# Shaping a nanobody against an archaeal PUA domain

The target is a PUA domain-containing protein from Archaea: MSNSPDHLRKIRSIADYQLRRGAGEALFPKGVTVDLSPTTKRIRFISLNGELLATLKPTNSLFALTLAGASRLLKEFKPVTLRVIINKDVEEVIRHGNNVFSKHVISADNEIRPLDEVLVVNSGDTLLAVGRAILTGEEMLAFKRGIAVKIRRGVDGGNHE

The starting binder is a nanobody: QVQLQESGGGLVQPGGSLRLSCAASGFSLSDAFLRWYRQAPGEEREFVAFIISSSGSTNYADSVKGRFTISRDNGKNTLYLQMNSLKPEDTAVYFCVATLDVGSESWGQGTQVTVSS

Predicted structure:
């Protein structure tokens, strides 16, 4: 039930649609475990070997990525796809989960749309955080003020005590 | 206030058993992605076991498979880890971990398990 082939095809299809073609296979290899809501029976948590990769929101049917999920996409897609590249001056604060402001962005995937899940990286393509775009990729580069990406989790900011 | 409180750790000889408990408050265990992790001194946290919320099916790290059993009691809102045939390499701080949504991860304070002859 929780590992049916239909669930794997469905989550892969959603990821391809939400993110980019090929994201489904990259994010969700064979062997992922799918956990359903006990009340609604809808897909909710997707993990691999006990590591959570993504959650699927029932209200909008879109994934929110963990750092582990984001790392899988980073490995599969070459720069600049899905990336927001930030300057060195703010790397440390972004690693700790602070939001990305437009002035921090030195490059971005032009196909990014608001609400997209994005990979926040340094110029060396090292993952710093995962979050949700507030601006398009073009707006991030054009605007000098405002939040570009709302960070969900920085690589050094995993403590929620 | 989401909280997790582990208990049941201690000092035990090789071959012994311990049962860890993790009492949850502020949320229902049935709503969360639930697991146990452990961390030995100077090492990274290591996955131990998880339980699938919807089916109750379980999964274990190879190093503990056949010796450890994860379970839950939704009525008591408590997650358990039964540890049998304990070995010195099981010595670690054990954490229960619950995720309600991405970015909503809660960790207990940890409970020390020491296995020594």
């Amino acid at each position: 039930m929780s590992n049916s082939p239909d669930h794997l095809r469905k989550i892969r299809s959603i990821a391809d649609y939400q993110l980019r073609r090929g994201a489904g296979e990259a994010l969700f290899p064979k062997g992922v475990t799918v956990d359903l809501s006990p009340t609604t029976k809808r897909i909710r948590f997707i993990s691999l070997n006990g590591e959570l990769l993504a959650t699927l929101k029932p209200t909008n049917s879109l994934f929110a990525l963990t750092l582990a999920g984001a790392s899988r996409l980073l490995k599969e897609f070459k720069p600049v796809t899905l990336r927001v590249i930030i300057n060195k001056d703010v790397e440390e604060v972004i690693r700790h989960g602070n939001n990305v402001f437009s002035k921090h962005v030195i490059s971005a995937d032009n196909e990014i749309r608001p609400l997209d899940e994005v990979l926040v990286v340094n110029s060396g393509d090292t993952l710093l955080a995962v979050g949700r775009a507030i601006l398009t990729g073009e707006e991030m580069l054009a605007f000098k003020r405002g939040i570009a990406v709302k960070i969900r989790r920085g690589v050094d900011g995993g403590n929620h005590e | 206030q989401v909280q997790l409180q582990e208990s049941g750790g201690g000092l035990v000889q090789p071959g012994g058993s311990l049962r860890l408990s993790c009492a949850a408050s502020g949320f229902s265990l049935s709503d969360a992605f639930l697991r146990w992790y452990r961390q030995a001194p100077g090492e990274e946290r290591e996955f131990v076991a998880f339980i699938i919320s919807s089916s109750g099916s379980t999964n274990y790290a190879d190093s503990v498979k056949g010796r450890f059993t994860i379970s839950r009691d939704n009525g008591k809102n408590t997650l358990y880890l039964q540890m049998n045939s304990l070995k010195p390499e099981d010595t670690a701080v054990y954490f229960c971990v619950a995720t309600l949504d991405v970015g909503s991860e809660s960790w207990g304070q940890g409970t020390q398990v020491t296995v020594s002859s």

Numbering runs sequentially along each chain, with no antibody scheme. Nothing here was measured: structures and effects on binding all come from a model.

The site consists of strands and adjoining loops. The nanobody's CDR2 loop follows target T33, D35 and L36, while F33 of CDR1 rests on target F45, S47 and L52. In CDR3, D101 pairs with target K57, and V102 nestles among target T55, A64, L65, T66 and R152. Each variant is made from the best design so far, its parent, and compared with it.

## The loops flanking target F45

S53L+T99S+G103A is predicted to improve binding. Binder L53 keeps the backbone hydrogen bond to target D35 and adds nonpolar contact with P38 and F45. A103 settles against target R152, while S99 eases away from target L52. The new packing may outweigh lost polar bonds at binder S54 and D101, though no mutation can be credited alone. This becomes the parent.

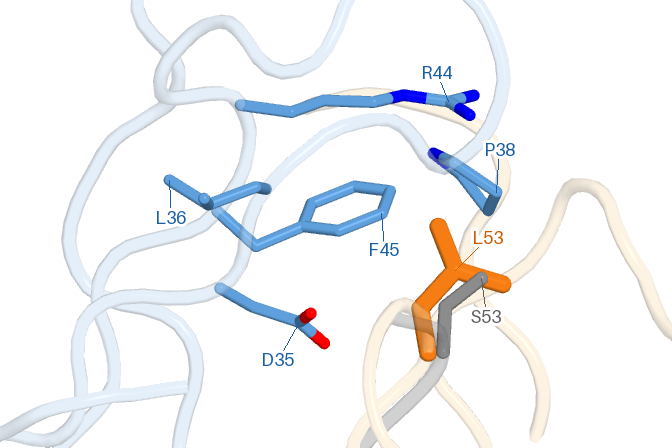
S53L beside target D35, P38 and F45, with the old side chain gray, the new one orange and target residues blue. Each close-up shows one of several predicted models, with close polar atoms joined by dashes; a bond that most other predictions lack is treated as absent in the text.

With S30T+S99G+V102P, the modelled interface deteriorates. Proline retains only target T55 and T66 from valine's pocket, suggesting that its ring fills the space poorly. Binder T30 and G99 merely graze the target, and the backbone of binder D31 loses its bond to target R44.

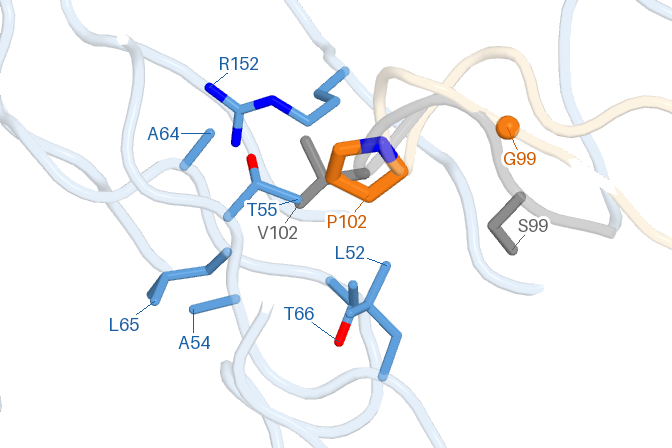
V102P and S99G near target L52, T55 and T66.

S30M+L53A+L100Y underperforms badly in silico, and the model cannot place the binder reliably. Alanine would shorten leucine's reach toward target P38 and F45, and tyrosine might disturb binder residue 100's backbone bond to target R44.

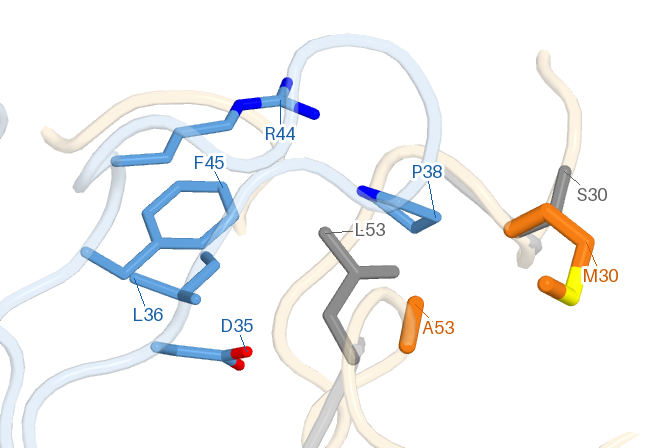
L53A and S30M, laid onto the parent's pose, near target P38 and F45.

V102M+A103W is predicted to diminish binding sharply, leaving no trustworthy docking arrangement. The parent's compact valine and alanine both lie against target R152, so the larger replacements may crowd this corner.

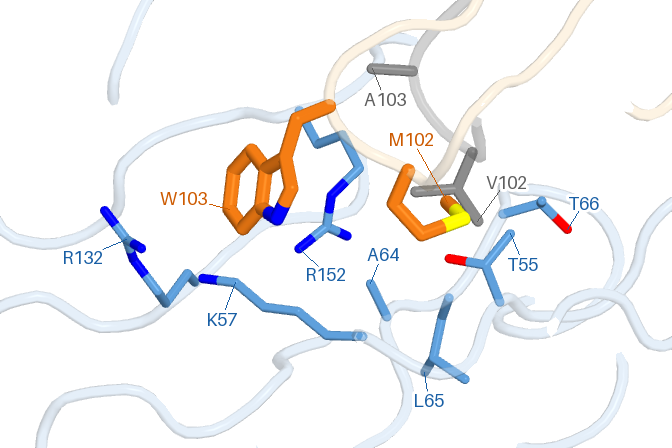
V102M and A103W with target T55, T66 and R152.

## CDR2 and its neighbors around target D35

I52L outperforms the parent in silico and is carried forward. Leucine touches target T33 and D35 just as isoleucine does, but binder Y37 gains a hydrogen bond to the backbone of target G50. Moving the side chain's branch may let the nanobody seat differently.

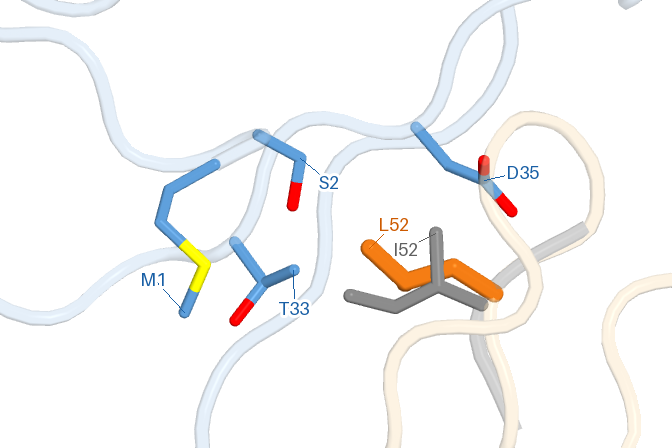
I52L against target T33 and D35.

L53R is predicted to impair binding severely, and the binder's placement becomes uncertain. Swapping leucine for a charged residue beside nonpolar target P38 and F45 seems costly in this parent.

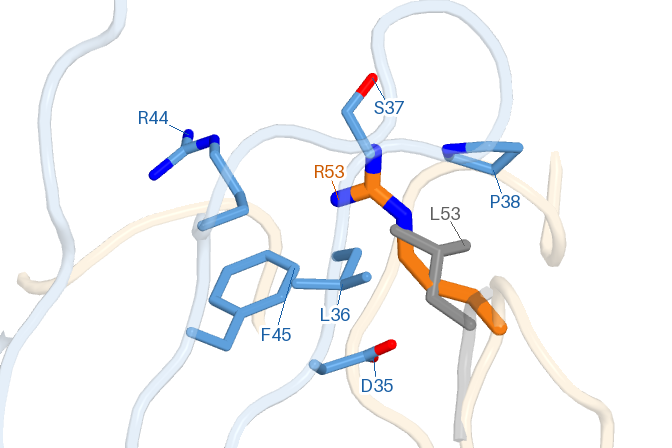
L53R near target D35, P38 and F45.

With S54G+A103D, the modelled interface improves, and both mutations stay. Glycine gives up serine's side-chain bond to target D35 but keeps the backbone one and bonds backbone to backbone with target L36, perhaps through added flexibility. D103 sets a negative charge against positive target R152. Binder D101 also regains its hydrogen bond to target T55 and salt bridge to K57. Either mutation could be responsible.

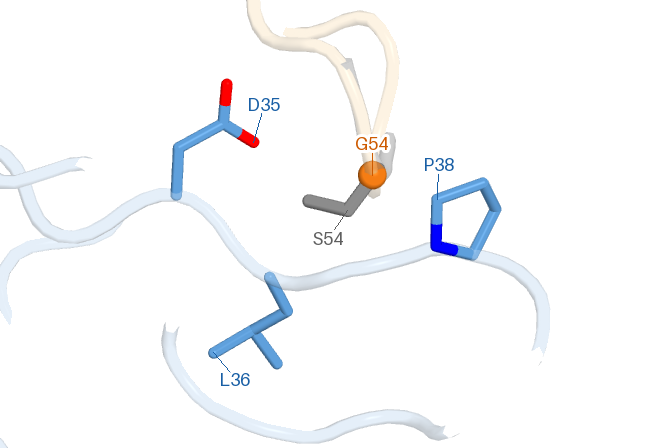
S54G alongside target D35 and L36.

F50R+L53M+D103W falls far below the parent in silico, with no dependable complex to inspect. Possible costs include losing binder F50's aromatic contact with target T33 and G50, altering the fit over target P38 and F45, and removing the acid beside target R152.

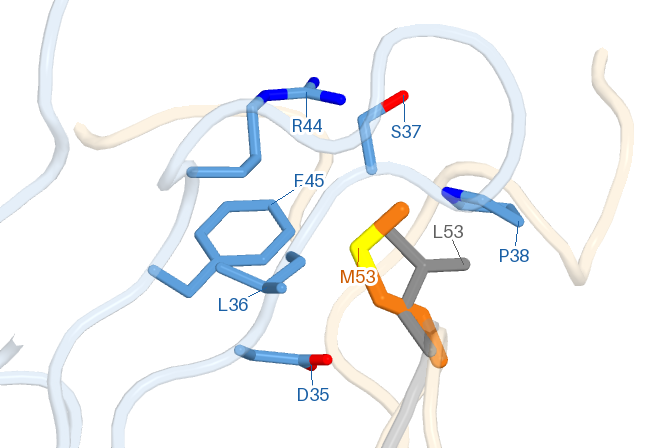
L53M near target P38 and F45.

For F33N+N59W+D103Y, predicted binding drops steeply and the model finds no convincing fit. Small, polar asparagine probably cannot replace binder F33's ring across target F45, S47, G50 and L52. Changes at the binder's peripheral N59 and acidic D103 may also contribute.

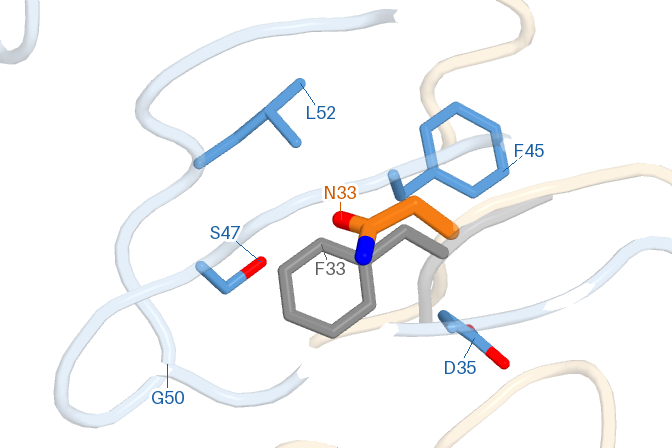
F33N facing target F45, S47 and L52.

Binder mutation L52N makes the modelled interface deteriorate markedly. Asparagine gains a hydrogen bond to target D35 but surrenders leucine's packing against T33 and D35. Even beside polar residues, nonpolar bulk appears more valuable here.

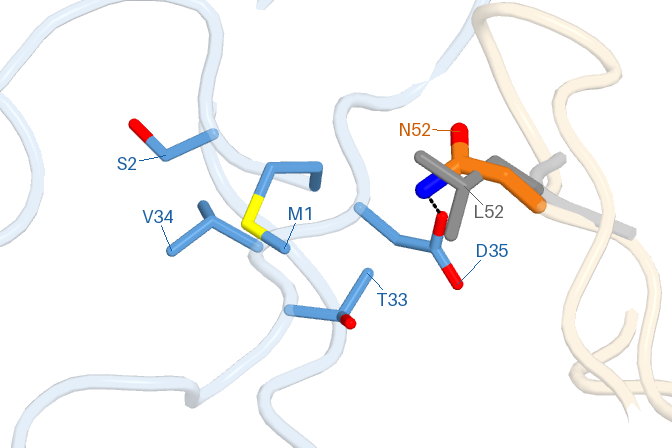
L52N beside target T33 and D35.

## CDR3 between target R44 and R152

V102I underperforms in silico. Isoleucine meets the same target residues as valine, yet neighboring binder D101 loses its bonds to target T55 and K57. One extra carbon may be enough to nudge the loop.

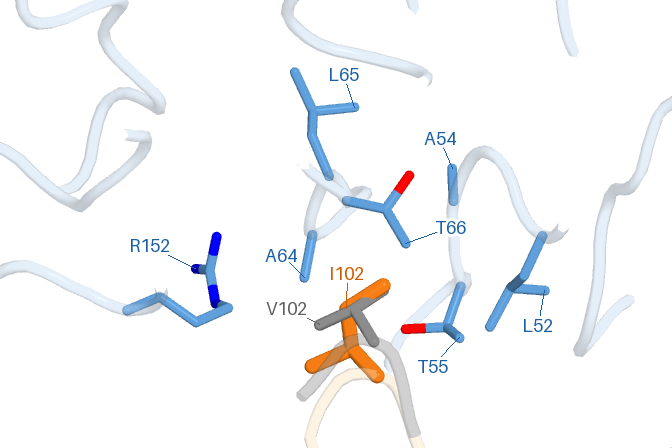
V102I among target T55, A64, L65 and R152.

D31E+S99R+D101S is predicted to weaken binding greatly, and the docking is unresolved. It removes the binder carboxylate that engages target T55 and K57 and introduces a long arginine near target F45 and L52. Either could hurt, as could altering binder D31, whose backbone holds target R44.

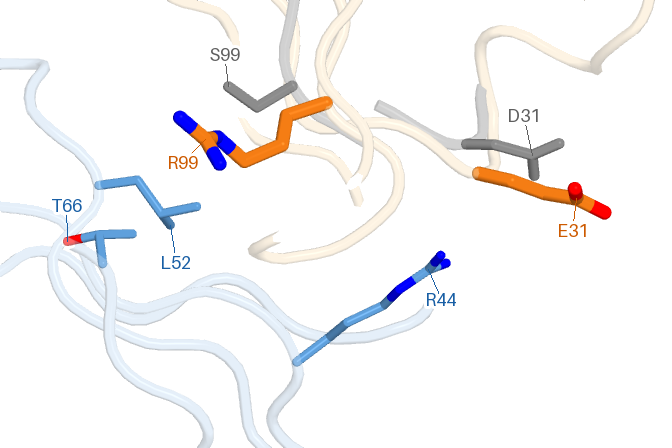
D31E and S99R with target R44, L52 and T66.

A32K+L100I+D103Y produces a much poorer modelled interface. Binder K32 only brushes target F45, as alanine does, and Y103 still meets target R152, without the complementary charge. I100 loses the backbone bond to target R44, while binder R35 and D101 lose bonds to target G50 and T55, respectively, suggesting a wider shift.

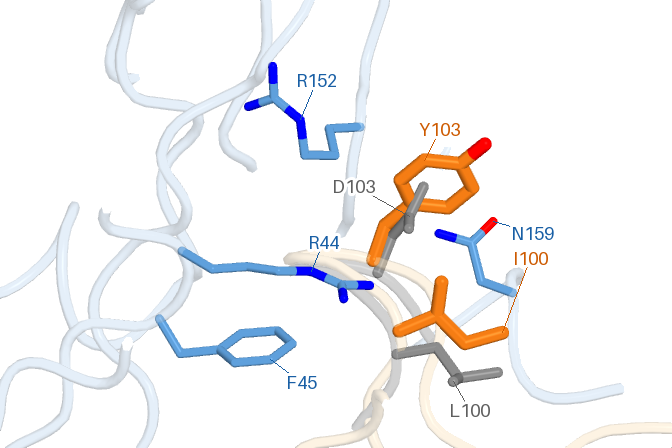
D103Y and L100I near target R44, F45 and R152.

## The rim near target S2 and P38

L29I+L53R+S55D is predicted to boost binding and becomes the parent. Binder R53 keeps the backbone bond to target D35 and stretches across D35, S37, P38 and F45. D55 adds a hydrogen bond to target S2, while binder residue 29 still makes no lasting contact. Target R44 gains a salt bridge to binder D101 and loses its bond to binder D31.

L53R alone fares very poorly in the earlier parent, so context evidently matters. The binder has since acquired G54, D103, I29 and D55; added flexibility or nearby negative charge might accommodate arginine.

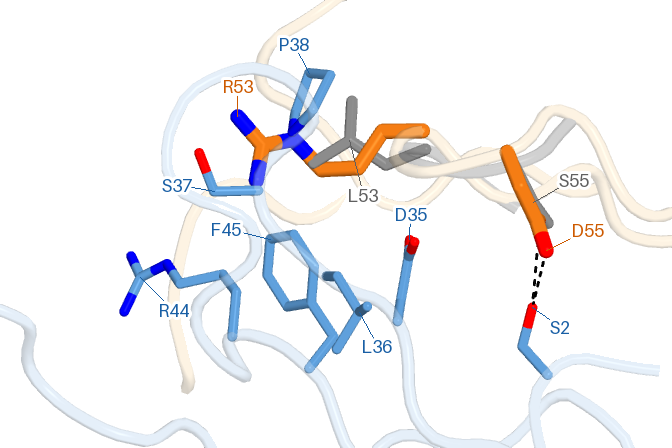
L53R and S55D with target S2, D35, S37 and P38.

## The central face and adjoining loops

F50I+L52I underperforms heavily in silico. Binder I50 loses the ring's contact with target T33 and only skims S47, while I52 keeps leucine's partners. CDR2 seems to loosen: R53 leaves target P38, and G54 loses its bond to target L36.

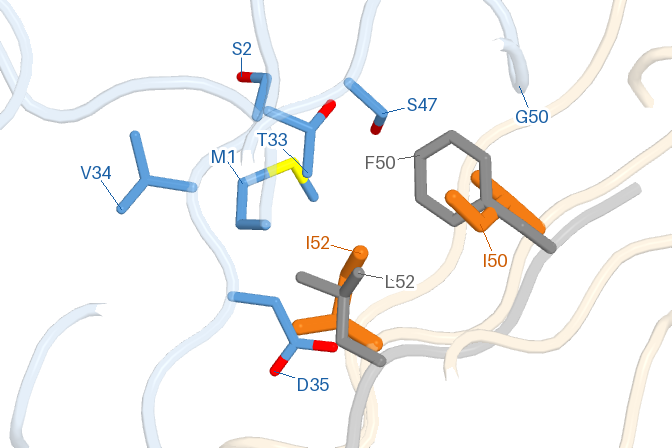
L52I and F50I near target T33, D35 and S47.

F33I is predicted to impair binding drastically, with no reliable placement. Isoleucine is also hydrophobic, so this single change suggests that the target patch around F45 and L52 needs phenylalanine's broad, flat shape.

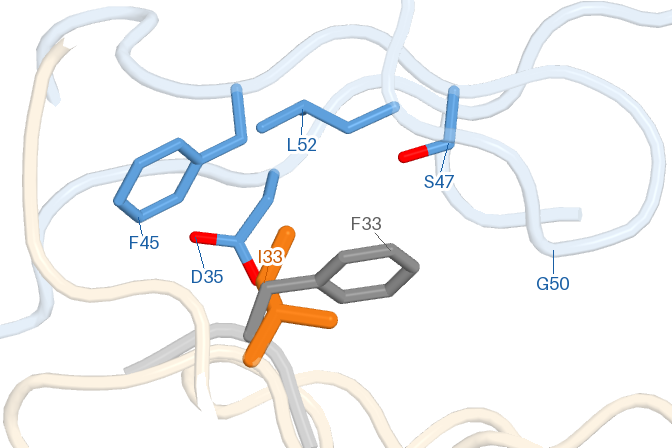
F33I opposite target F45, S47, G50 and L52.

With F50Y+R53Q+D103G, the modelled interface deteriorates sharply. Binder Y50 and Q53 add hydrogen bonds to target T33 and R44, respectively, and binder D31 regains its bond to target R44. However, G103 nearly lets go of target R152, and binder D101 loses its salt bridge to target R44. The new bonds may not repay those losses and the cost of shedding water.

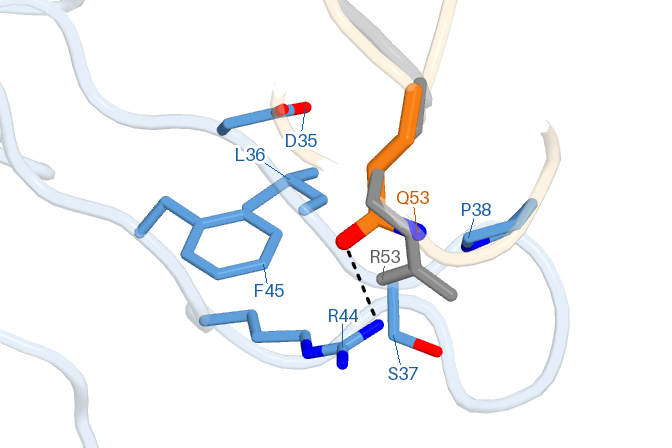
R53Q among target D35, P38, R44 and F45.

S99M+L100F+D101Y brings a large fall in predicted binding, and the model cannot settle on a complex. Consecutive larger side chains may overfill the space near target R44 and F45, and tyrosine cannot reproduce binder D101's salt bridge.

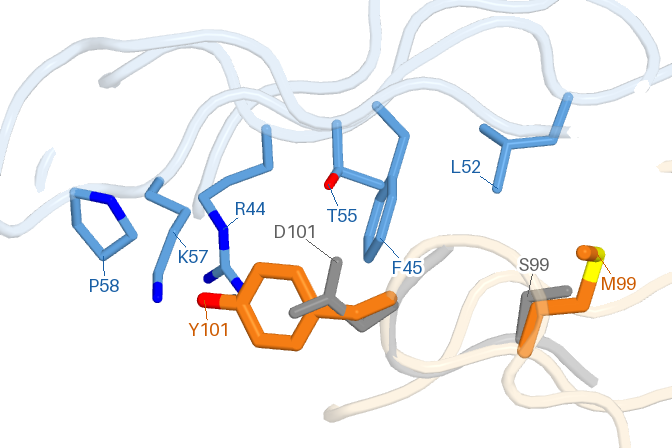
D101Y and S99M near target R44, F45 and T55.

## What this surface wants

The best design is the L29I+L53R+S55D variant, which far outperforms the start in silico. In total it carries L29I+I52L+S53R+S54G+S55D+T99S+G103D.

Its sequence is: QVQLQESGGGLVQPGGSLRLSCAASGFSISDAFLRWYRQAPGEEREFVAFILRGDGSTNYADSVKGRFTISRDNGKNTLYLQMNSLKPEDTAVYFCVASLDVDSESWGQGTQVTVSS

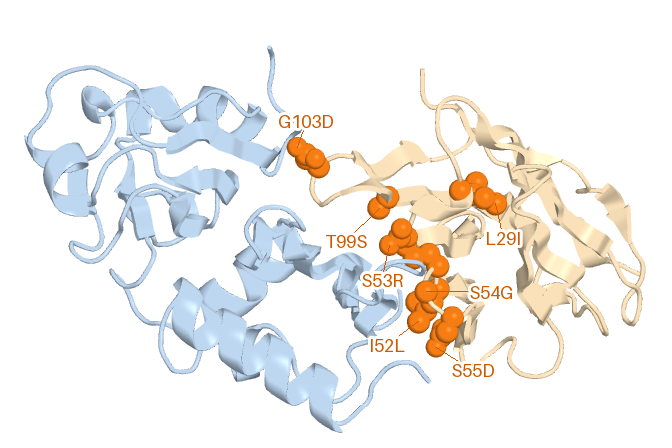
The final complex, with the target pale blue, the binder pale orange and side chains that differ from the start as orange spheres.

The predictions favor precisely shaped nonpolar anchors on the binder: aromatic F33 over target F45, leucine at 52 against target T33 and D35, and compact V102 in the pocket by target A64 and L65. Single mutations support each. Binder F50 also looks worth keeping, though it only changes in combinations.

Around these anchors, the model prefers CDR2 backbone bonds to target D35 and L36, with glycine at binder 54. Binder 53 covers target P38 and F45 using leucine or, in a suitable context, arginine. Acidic binder residues suit the edges: D101 by target R44 and T55, D103 by target R152, and D55 by target S2, although that evidence comes from grouped mutations.

The predictions argue against adding bulk across binder positions 99 to 103, removing the CDR3 acids, or trading a well-fitted nonpolar contact for a hydrogen bond.